# Mutating a minibinder against a Paracoccaceae PAS domain-containing protein

The target is a PAS domain-containing protein from Paracoccaceae.

Target sequence: MLRTQTMKSDILANLRQYWENLRNGRVAPYRAELDPRKFEDALEHMFILEQLNPNQLRVRLAGMSLCEMMGMEVRGMPPEAFMEASHRAAFTAHINTVLNSPAVIELELLGRGHDGQETKARMLMMPLRSDFGEVTRVLGCVVTDEKIVSSPANFSITGVKMATITESEGESRSMAAGFAEEADPYTAALPEGARLRTVETNAEVERTAPKRGHLRIVSSRD

Starting binder: MSYEIFAKLSAEDMEIFKKLGITAFMSLDENGDPEFDIEINTPDGPTEHRMTLDELREFLEENR

Predicted structure:
């Protein structure tokens, strides 16, 4: 049996893996390729954002858990409304990073219910393409360690994890540039030995400041 | 707010992150200063590197 907390962590990991498999080496999958039957455990926790123009984001779809935490139907709202006021600009900036880099972002959050209950939360955000191929959608999912029972809740950011997206053959942006599809692997041919020598020069940095035992990110919870 | 640091990377710095397959995590240390955990993909598996902001800037400069 998975414990509730472990199962919620699995929800994000499973959704991330589903997105990775679906994009199949491309920058992002199309929104239309999502099959809700393949991520049923995430459905109540997920949301879809749409960028209407560079300055305007809207929630297009939201699971019931998110709506219950906000105390309202959130479809059509600006997504920064999920955050407490002083974190809204940062949240919008991270959504734009997801779309423009593009990148996968996972936020560590503190959720606060209307009654003052606090719980840790995590939010995963991944880019999706519109029907026209533009990266103008976000697949998001937010889970809390404990259920927030007093709405409205809001969230504040306590950590940010960004993963770059590397393209592989067949669907690279070189299609847009007219190149390839080509056998040229995206960065898989990076000679890690050469980069490791650069990183090994930076390993002197690691040697001088290593928290070799435990990652600071984990320690910030401690 | 230091939580915006990844959104403020230059396009050039972001390209370095992409070339190296970096996953980066940022939080504040006990003094309120930003602290980064940088994971770099290698053929032998990911390697992890903890950096201050200044060390991250130096790392990016060295990999331009």
């Amino acid at each position: 049996m998975l414990r509730t907390q472990t199962m919620k962590s699995d929800i994000l990991a499973n959704l991330r893996q589903y997105w990775e498999n679906l994009r199949n080496g491309r920058v992002a999958p199309y929104r239309a390729e999502l099959d809700p039957r393949k991520f049923e455990d995430a459905l109540e926790h997920m949301f879809i954002l749409e960028q209407l123009n560079p300055n305007q984001l809207r929630v297009r779809l939201a699971g019931m858990s998110l709506c219950e935490m906000m105390g309202m139907e959130v479809r059509g709202m600006p997504p920064e409304a999920f955050m407490e006021a002083s974190h809204r600009a940062a949240f919008t900036a991270h959504i734009n990073t997801v779309l423009n880099s593009p990148a996968v972002i996972e936020l560590e959050l503190l959720g606060r219910g209307h009654d003052g209950q606090e719980t840790k939360a995590r939010m995963l955000m991944m880019p999706l393409r519109s029907d026209f191929g533009e990266v103008t959608r976000v697949l998001g999912c937010v889970v809390t360690d404990e259920k927030i029972v007093s709405s409205p809740a809001n969230f504040s950011i306590t950590g940010v994890k960004m993963a770059t997206i590397t393209e592989s053959e067949g669907e690279s942006r070189s299609m847009a540039a007219g190149f390839a599809e080509e056998a040229d692997p995206y960065t898989a041919a990076l000679p890690e030995g050469a980069r490791l020598r650069t990183v090994e020069t930076n390993a002197e940095v690691e040697r001088t400041a290593p928290k070799r035992g435990h990652l600071r990110i984990v320690s910030s919870r401690d | 707010m230091s939580y915006e640091i990844f959104a403020k990377l230059s396009a050039e710095d972001m390209e370095i992150f992409k070339k190296l397959g970096i996953t980066a995590f940022m939080s504040l240390d006990e003094n309120g200063d930003p602290e980064f955990d940088i994971e770099i993909n290698t053929p032998d598996g990911p390697t992890e590197h903890r950096m201050t902001l200044d060390e991250l800037r130096e790392f990016l400069e060295e990999n331009r």

All structures and binding changes here are computed predictions, not laboratory measurements.

## E4L+T42H+H49T+F59Y

Once E4L+T42H+H49T+F59Y is in the sequence, predicted affinity is lower than the starting design's. Binder loop residue 4 rests against target A90 as either glutamate or leucine, and the other three positions make no steady contact before or after. The pose shifts, but the contacts single out no cause.

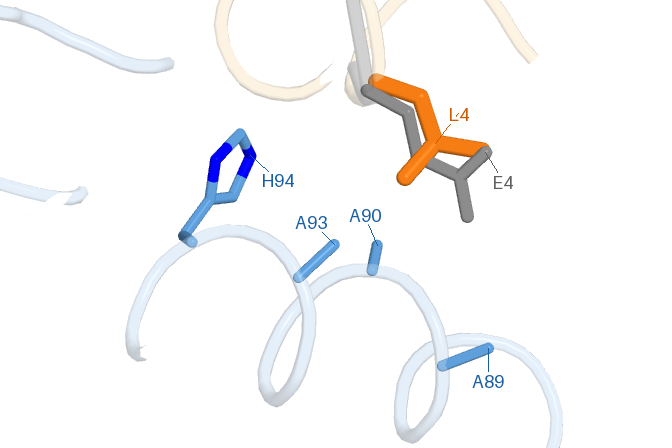
E4L near target A90, A93 and H94, with the old side chain gray, the new one orange and target residues blue. The close-ups each come from a single predicted structure, whose polar contacts are dashed; the text goes by what most predictions agree on, which may be fewer bonds.

## I22V

The binder bearing I22V is predicted to stick better than the baseline. Position 22, in the binder's first strand, hydrogen-bonds through its backbone to target T164 with either residue. Valine keeps the β-branching that suits a strand and may let it settle better, though the bonds themselves do not explain the gain. This mutant becomes the baseline.

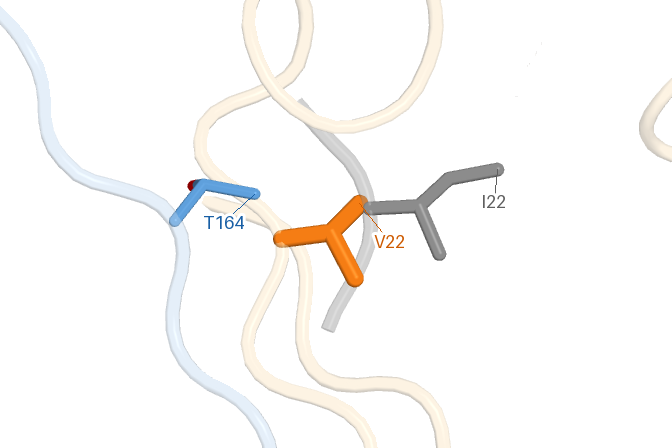
I22V beside target T164.

## M1N+F25E

With M1N+F25E, the binder underperforms the baseline in the prediction. Residue 1 has no steady contact in either form. Binder F25, on the first strand, lies across target E108, G159, V160 and K161; glutamate keeps only the K161 contact and brings a like charge close to E108. Elsewhere, binder Y3 trades target H87 for G159, and binder M14 leaves target S101.

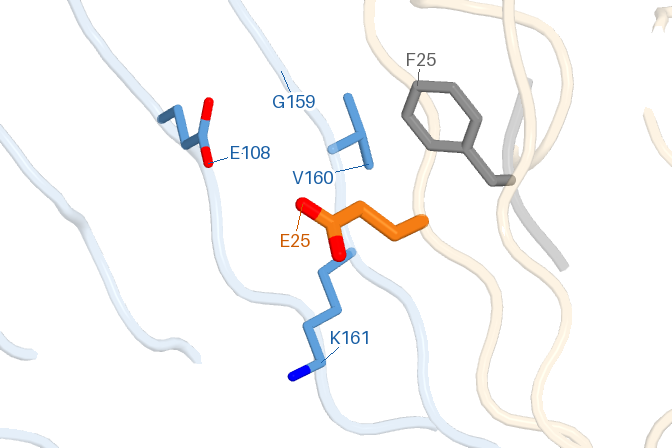
F25E among target E108, G159, V160 and K161.

## F25E

F25E alone makes predicted affinity much lower. The complex can no longer be modelled reliably, but the mutation is now isolated. Losing the ring's broad cover of the target strand and putting an acid near target E108 probably both hurt.

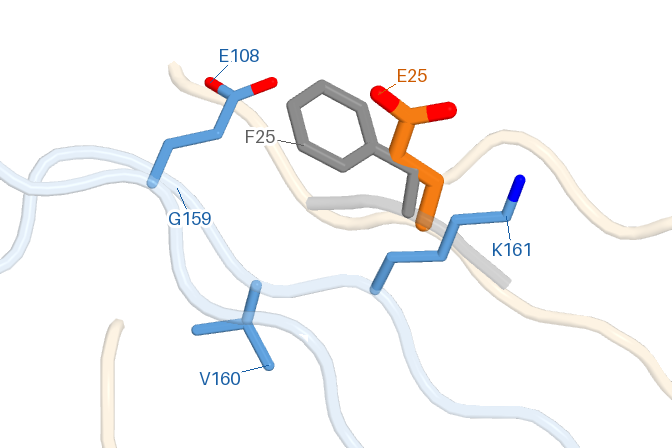
F25E with target E108, G159, V160 and K161.

## M26D

The M26D mutant is expected to hold the target less well than the baseline. The backbone hydrogen bond from this binder strand position to target V160 survives, yet the binder adopts a different pose. Aspartate is a poor strand former, which may be the trouble.

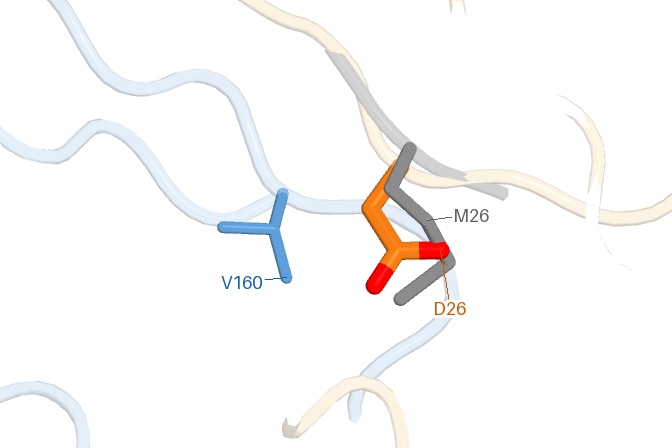
M26D beside target V160.

## F17Y+T23L+E62W+N63M

Given F17Y+T23L+E62W+N63M, the binder falls far below the baseline in predicted binding, with no trustworthy pose. In the baseline, F17 on the binder's first helix meets target M162, and T23 on the strand meets target K161 and A163. Positions 62 and 63 have no steady contact. A hydroxyl beside methionine or extra bulk on the strand could be responsible, but neither is isolated.

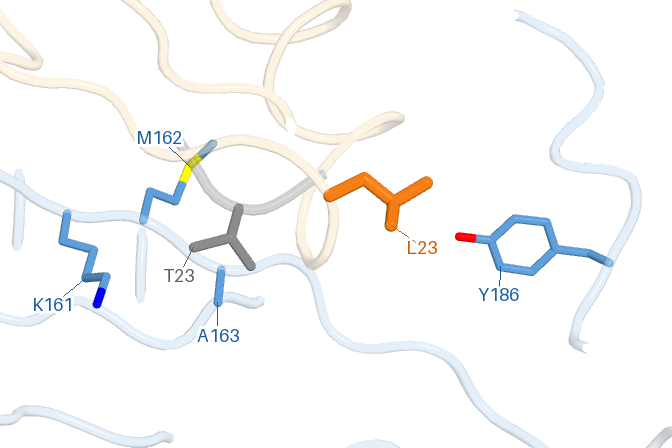
T23L laid onto the earlier pose, near target K161, M162 and A163.

## A24F

With A24F in place, computed affinity drops sharply and the binder's placement becomes uncertain. Binder A24 pairs backbone to backbone with target M162, which binder F6 and F17 also touch. A rigid aromatic ring is probably more than this crowded spot can take.

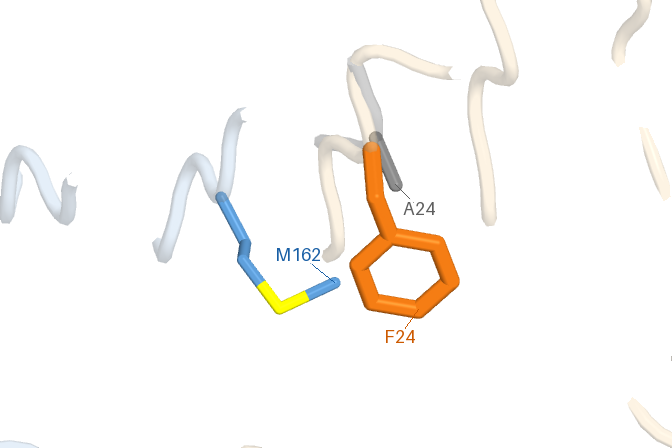
A24F laid onto the earlier pose, beside target M162.

## S27G

The binder carrying S27G is predicted to bind more weakly than the baseline. Serine, on the binder's first strand, only grazes target T158, and glycine loses even that. Binder Y3 again exchanges target H87 for G159. Glycine's flexibility may loosen the strand.

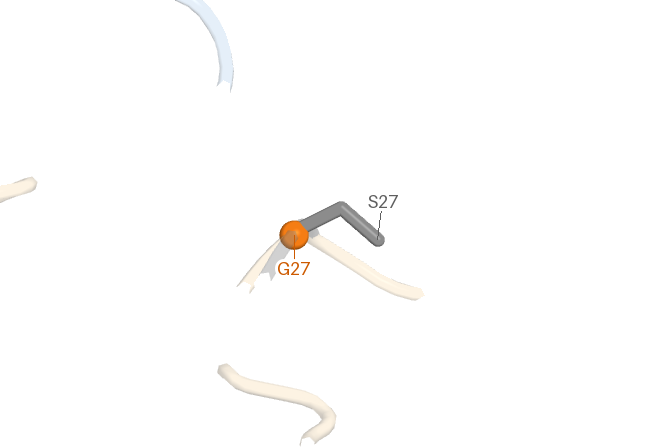
S27G with the old binder laid onto the new pose and no target residue close enough to draw.

## K19M

The K19M mutant performs about like the baseline in the prediction. The pose shifts, but neither side chain at this position on the binder's first helix touches the target steadily. The baseline keeps its lysine.

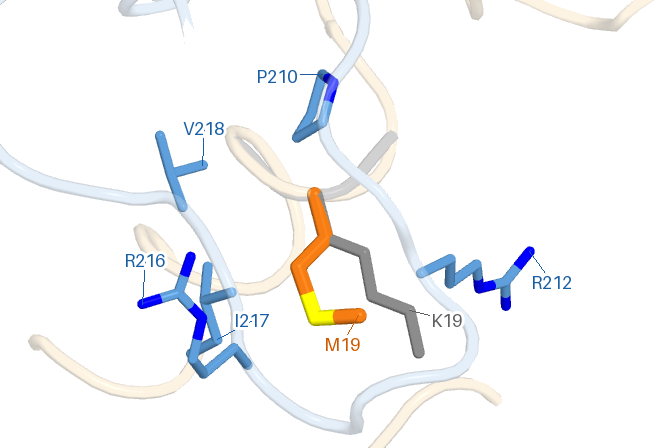
K19M with the old binder laid onto the new pose, near target P210, R212 and R216 to V218.

## F25E+N41K

Once F25E+N41K is introduced, predicted affinity is far lower, and no reliable pose emerges. Binder N41, on the second strand, has no steady contact in the baseline. F25E does similar damage alone, so the lysine evidently cannot make up for the missing ring.

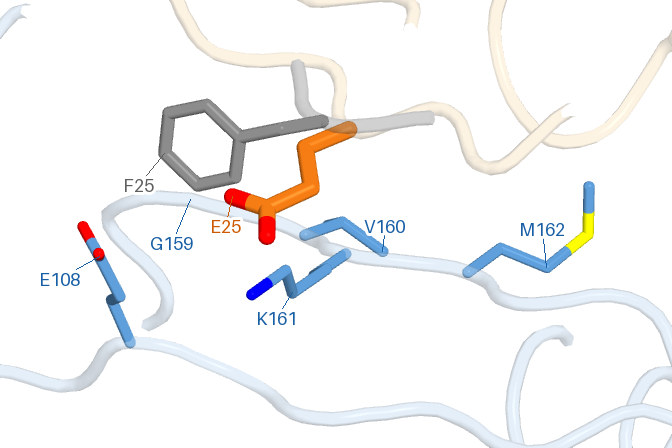
F25E laid onto the earlier pose, facing target E108 and G159 to M162.

## Y3F+E4S+K18P+K19G

The binder bearing Y3F+E4S+K18P+K19G is expected to stick far worse than the baseline and cannot be placed with confidence. Binder Y3 normally touches target H87, I157, T158 and V160, bonding its backbone to H94 and its hydroxyl to the T158 backbone. Binder E4 meets target A90, while binder K18 bonds to the target S101 backbone and rests on T164.

Phenylalanine lacks that hydroxyl, proline lacks the amine, and proline followed by glycine probably disrupts the helix. Their shares cannot be separated.

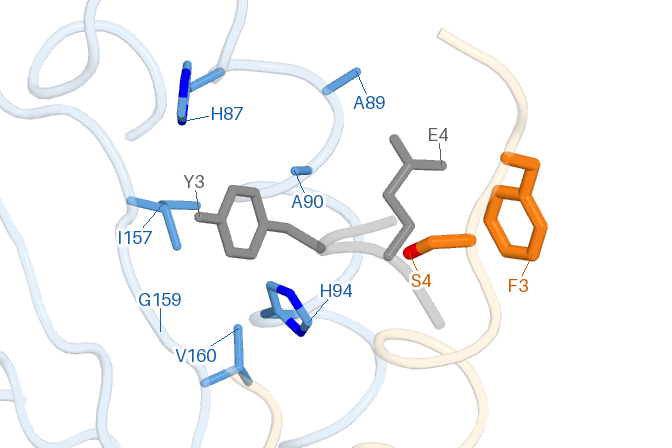
Y3F and E4S laid onto the earlier pose, near target H87, A90, H94, I157 and V160.

## E4R+F6V+K19Y+M51F

With E4R+F6V+K19Y+M51F, the modelled binder badly underperforms the baseline and has no dependable pose. In the baseline's loop, E4 touches target A90 and F6 covers target V160 and M162; positions 19 and 51 make no steady contact. Valine may be too short for that nonpolar patch, but the charge reversal and the new rings could matter too.

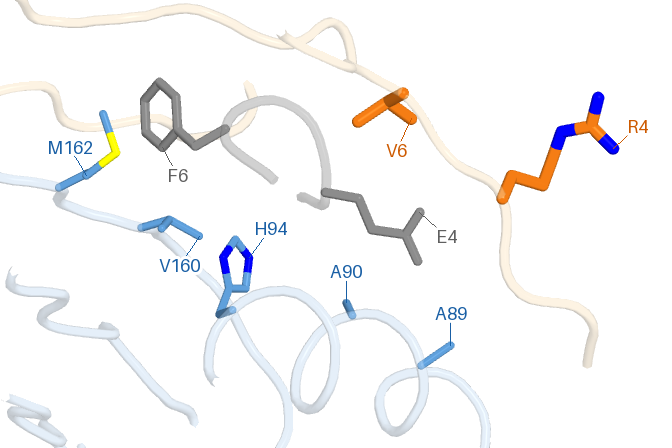
F6V and E4R laid onto the earlier pose, near target A90, H94, V160 and M162.

## T23W+E48K

T23W+E48K takes predicted affinity far down and leaves the pose unresolved. Binder T23 lies against target K161 and A163, whereas binder E48 has no steady contact. As with T23L, a larger residue replaces a small β-branched one, which suggests limited room, although neither mutation comes alone.

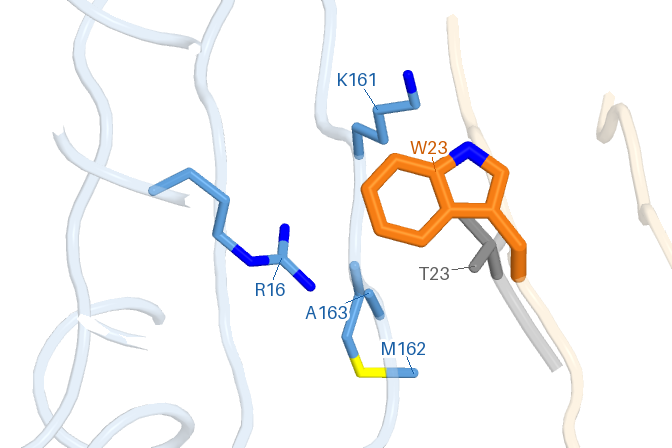
T23W laid onto the earlier pose, near target R16, K161, M162 and A163.

## F6L+P46T

The F6L+P46T mutant is predicted to grip the target far better than the baseline. Leucine only brushes target H94, V160 and M162, where phenylalanine sat firmly against the last two. Position 46, in the binder's third strand, has no steady contact either way. As the pose shifts, binder A7 gains target H94 and binder M14 loses target S101.

The smaller leucine may let the loop settle, or threonine may suit the strand better than proline; the contacts do not decide it. Both mutations enter the baseline.

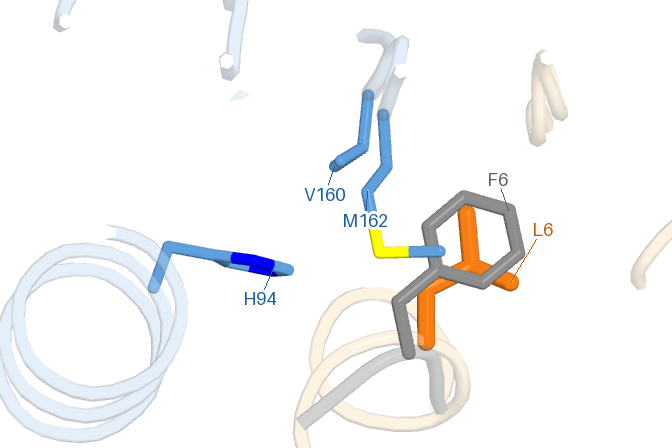
F6L near target H94, V160 and M162.

## A7G+V22I

Adding A7G+V22I leaves the binder far behind the baseline in predicted binding. Binder A7 fits against A93 and H94 on the target helix; glycine gives up both and makes a backbone hydrogen bond to target T97. Binder L6 gains contact with target M162, and binder K8 with target A93. Position 22 keeps its bonds to target T164 but reverts to the residue that fared worse earlier, so both mutations may contribute.

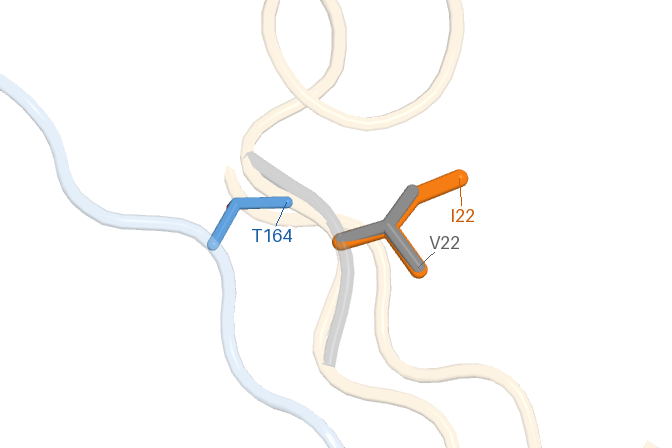
V22I beside target T164, with the old binder laid onto the new pose.

## M1N+E4D+A24I+M26E

With M1N+E4D+A24I+M26E in the sequence, predicted affinity rises. At the binder's tip, N1 only skims target H87, where methionine touched H87 and A90. Binder D4 still meets target A90 but loses the hydrogen bond to its backbone, and binder Y3 gains target G159.

On the binder strand, I24 keeps the backbone bond to target M162 and adds side-chain contact, while E26 keeps the bond to target V160. Isoleucine plausibly fills space that phenylalanine overfills, and glutamate tolerates strands better than aspartate. No single mutation can be credited, and all four are carried forward.

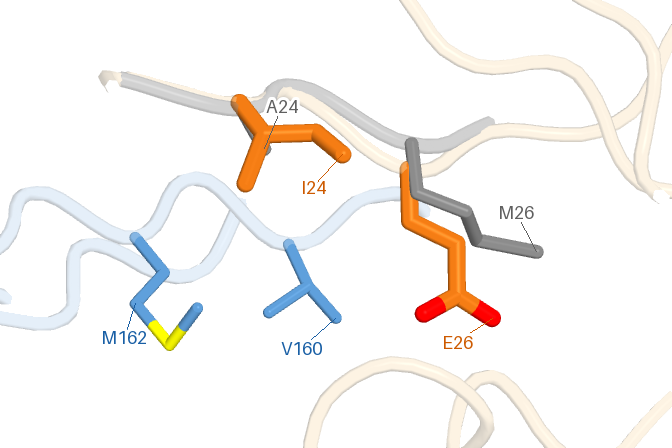
A24I and M26E near target V160 and M162, with the old binder laid onto the new pose.

## A7N+I40T

The binder carrying A7N+I40T is expected to stick much worse than the baseline. Asparagine keeps alanine's contacts with target A93 and H94 and adds hydrogen bonds to H94 and T97. Binder T40, on the second strand, grazes target Y186, where isoleucine had no steady contact.

However, binder F17 and I24 lose side-chain contact with target M162, and binder L6 moves from target V160 to M162. The new bonds seem not to repay the lost nonpolar packing, though I40T might also disturb the binder's fold.

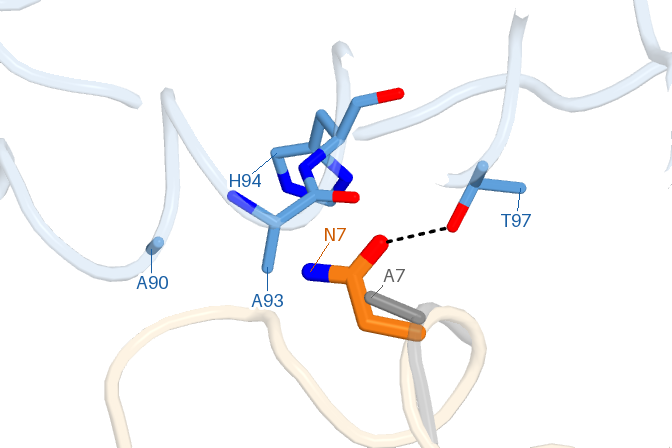
A7N near target A90, A93, H94 and T97, with the old binder laid onto the new pose.

## What the target wants

The best design carries M1N+E4D+F6L+I22V+A24I+M26E+P46T. It is predicted to bind far better than the start, with a confidently modelled interface.

Final binder: NSYDILAKLSAEDMEIFKKLGVTIFESLDENGDPEFDIEINTPDGTTEHRMTLDELREFLEENR

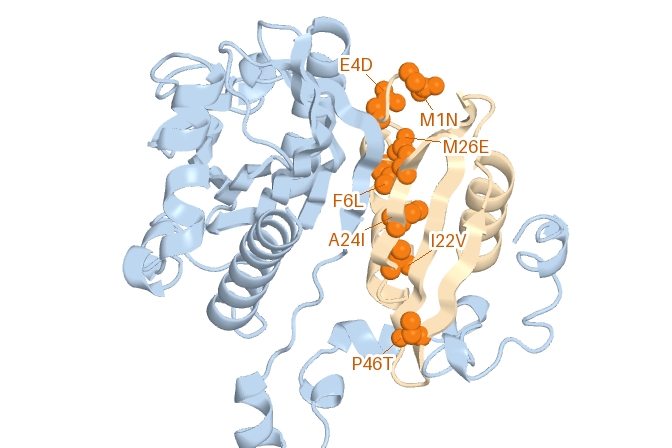
The final complex, with the target pale blue, the binder pale orange and side chains that differ from the start as orange spheres.

The predictions favor a binder strand whose residues 22, 24 and 26 pair through their backbones with target T164, M162 and V160. Along it they favor valine at 22, small threonine at 23, an aliphatic residue such as isoleucine at 24, and phenylalanine at 25 across target E108 and G159 to K161.

Around that strand, the best model surrounds target M162 with nonpolar M14, F17 and I24, sets L6 against target V160, and ties K18 to the target S101 backbone. Binder Y3 bridges the target's helix and strand, while A7 offers just a methyl group to target A93 and H94. These preferences rest on contacts and combined mutations, so they are less certain.

The predictions argue most clearly against glutamate at binder position 25, phenylalanine at 24, aspartate at 26 and glycine at 27. More tentatively, they discourage bulk at 23 and trading nonpolar contact for hydrogen bonds at 7.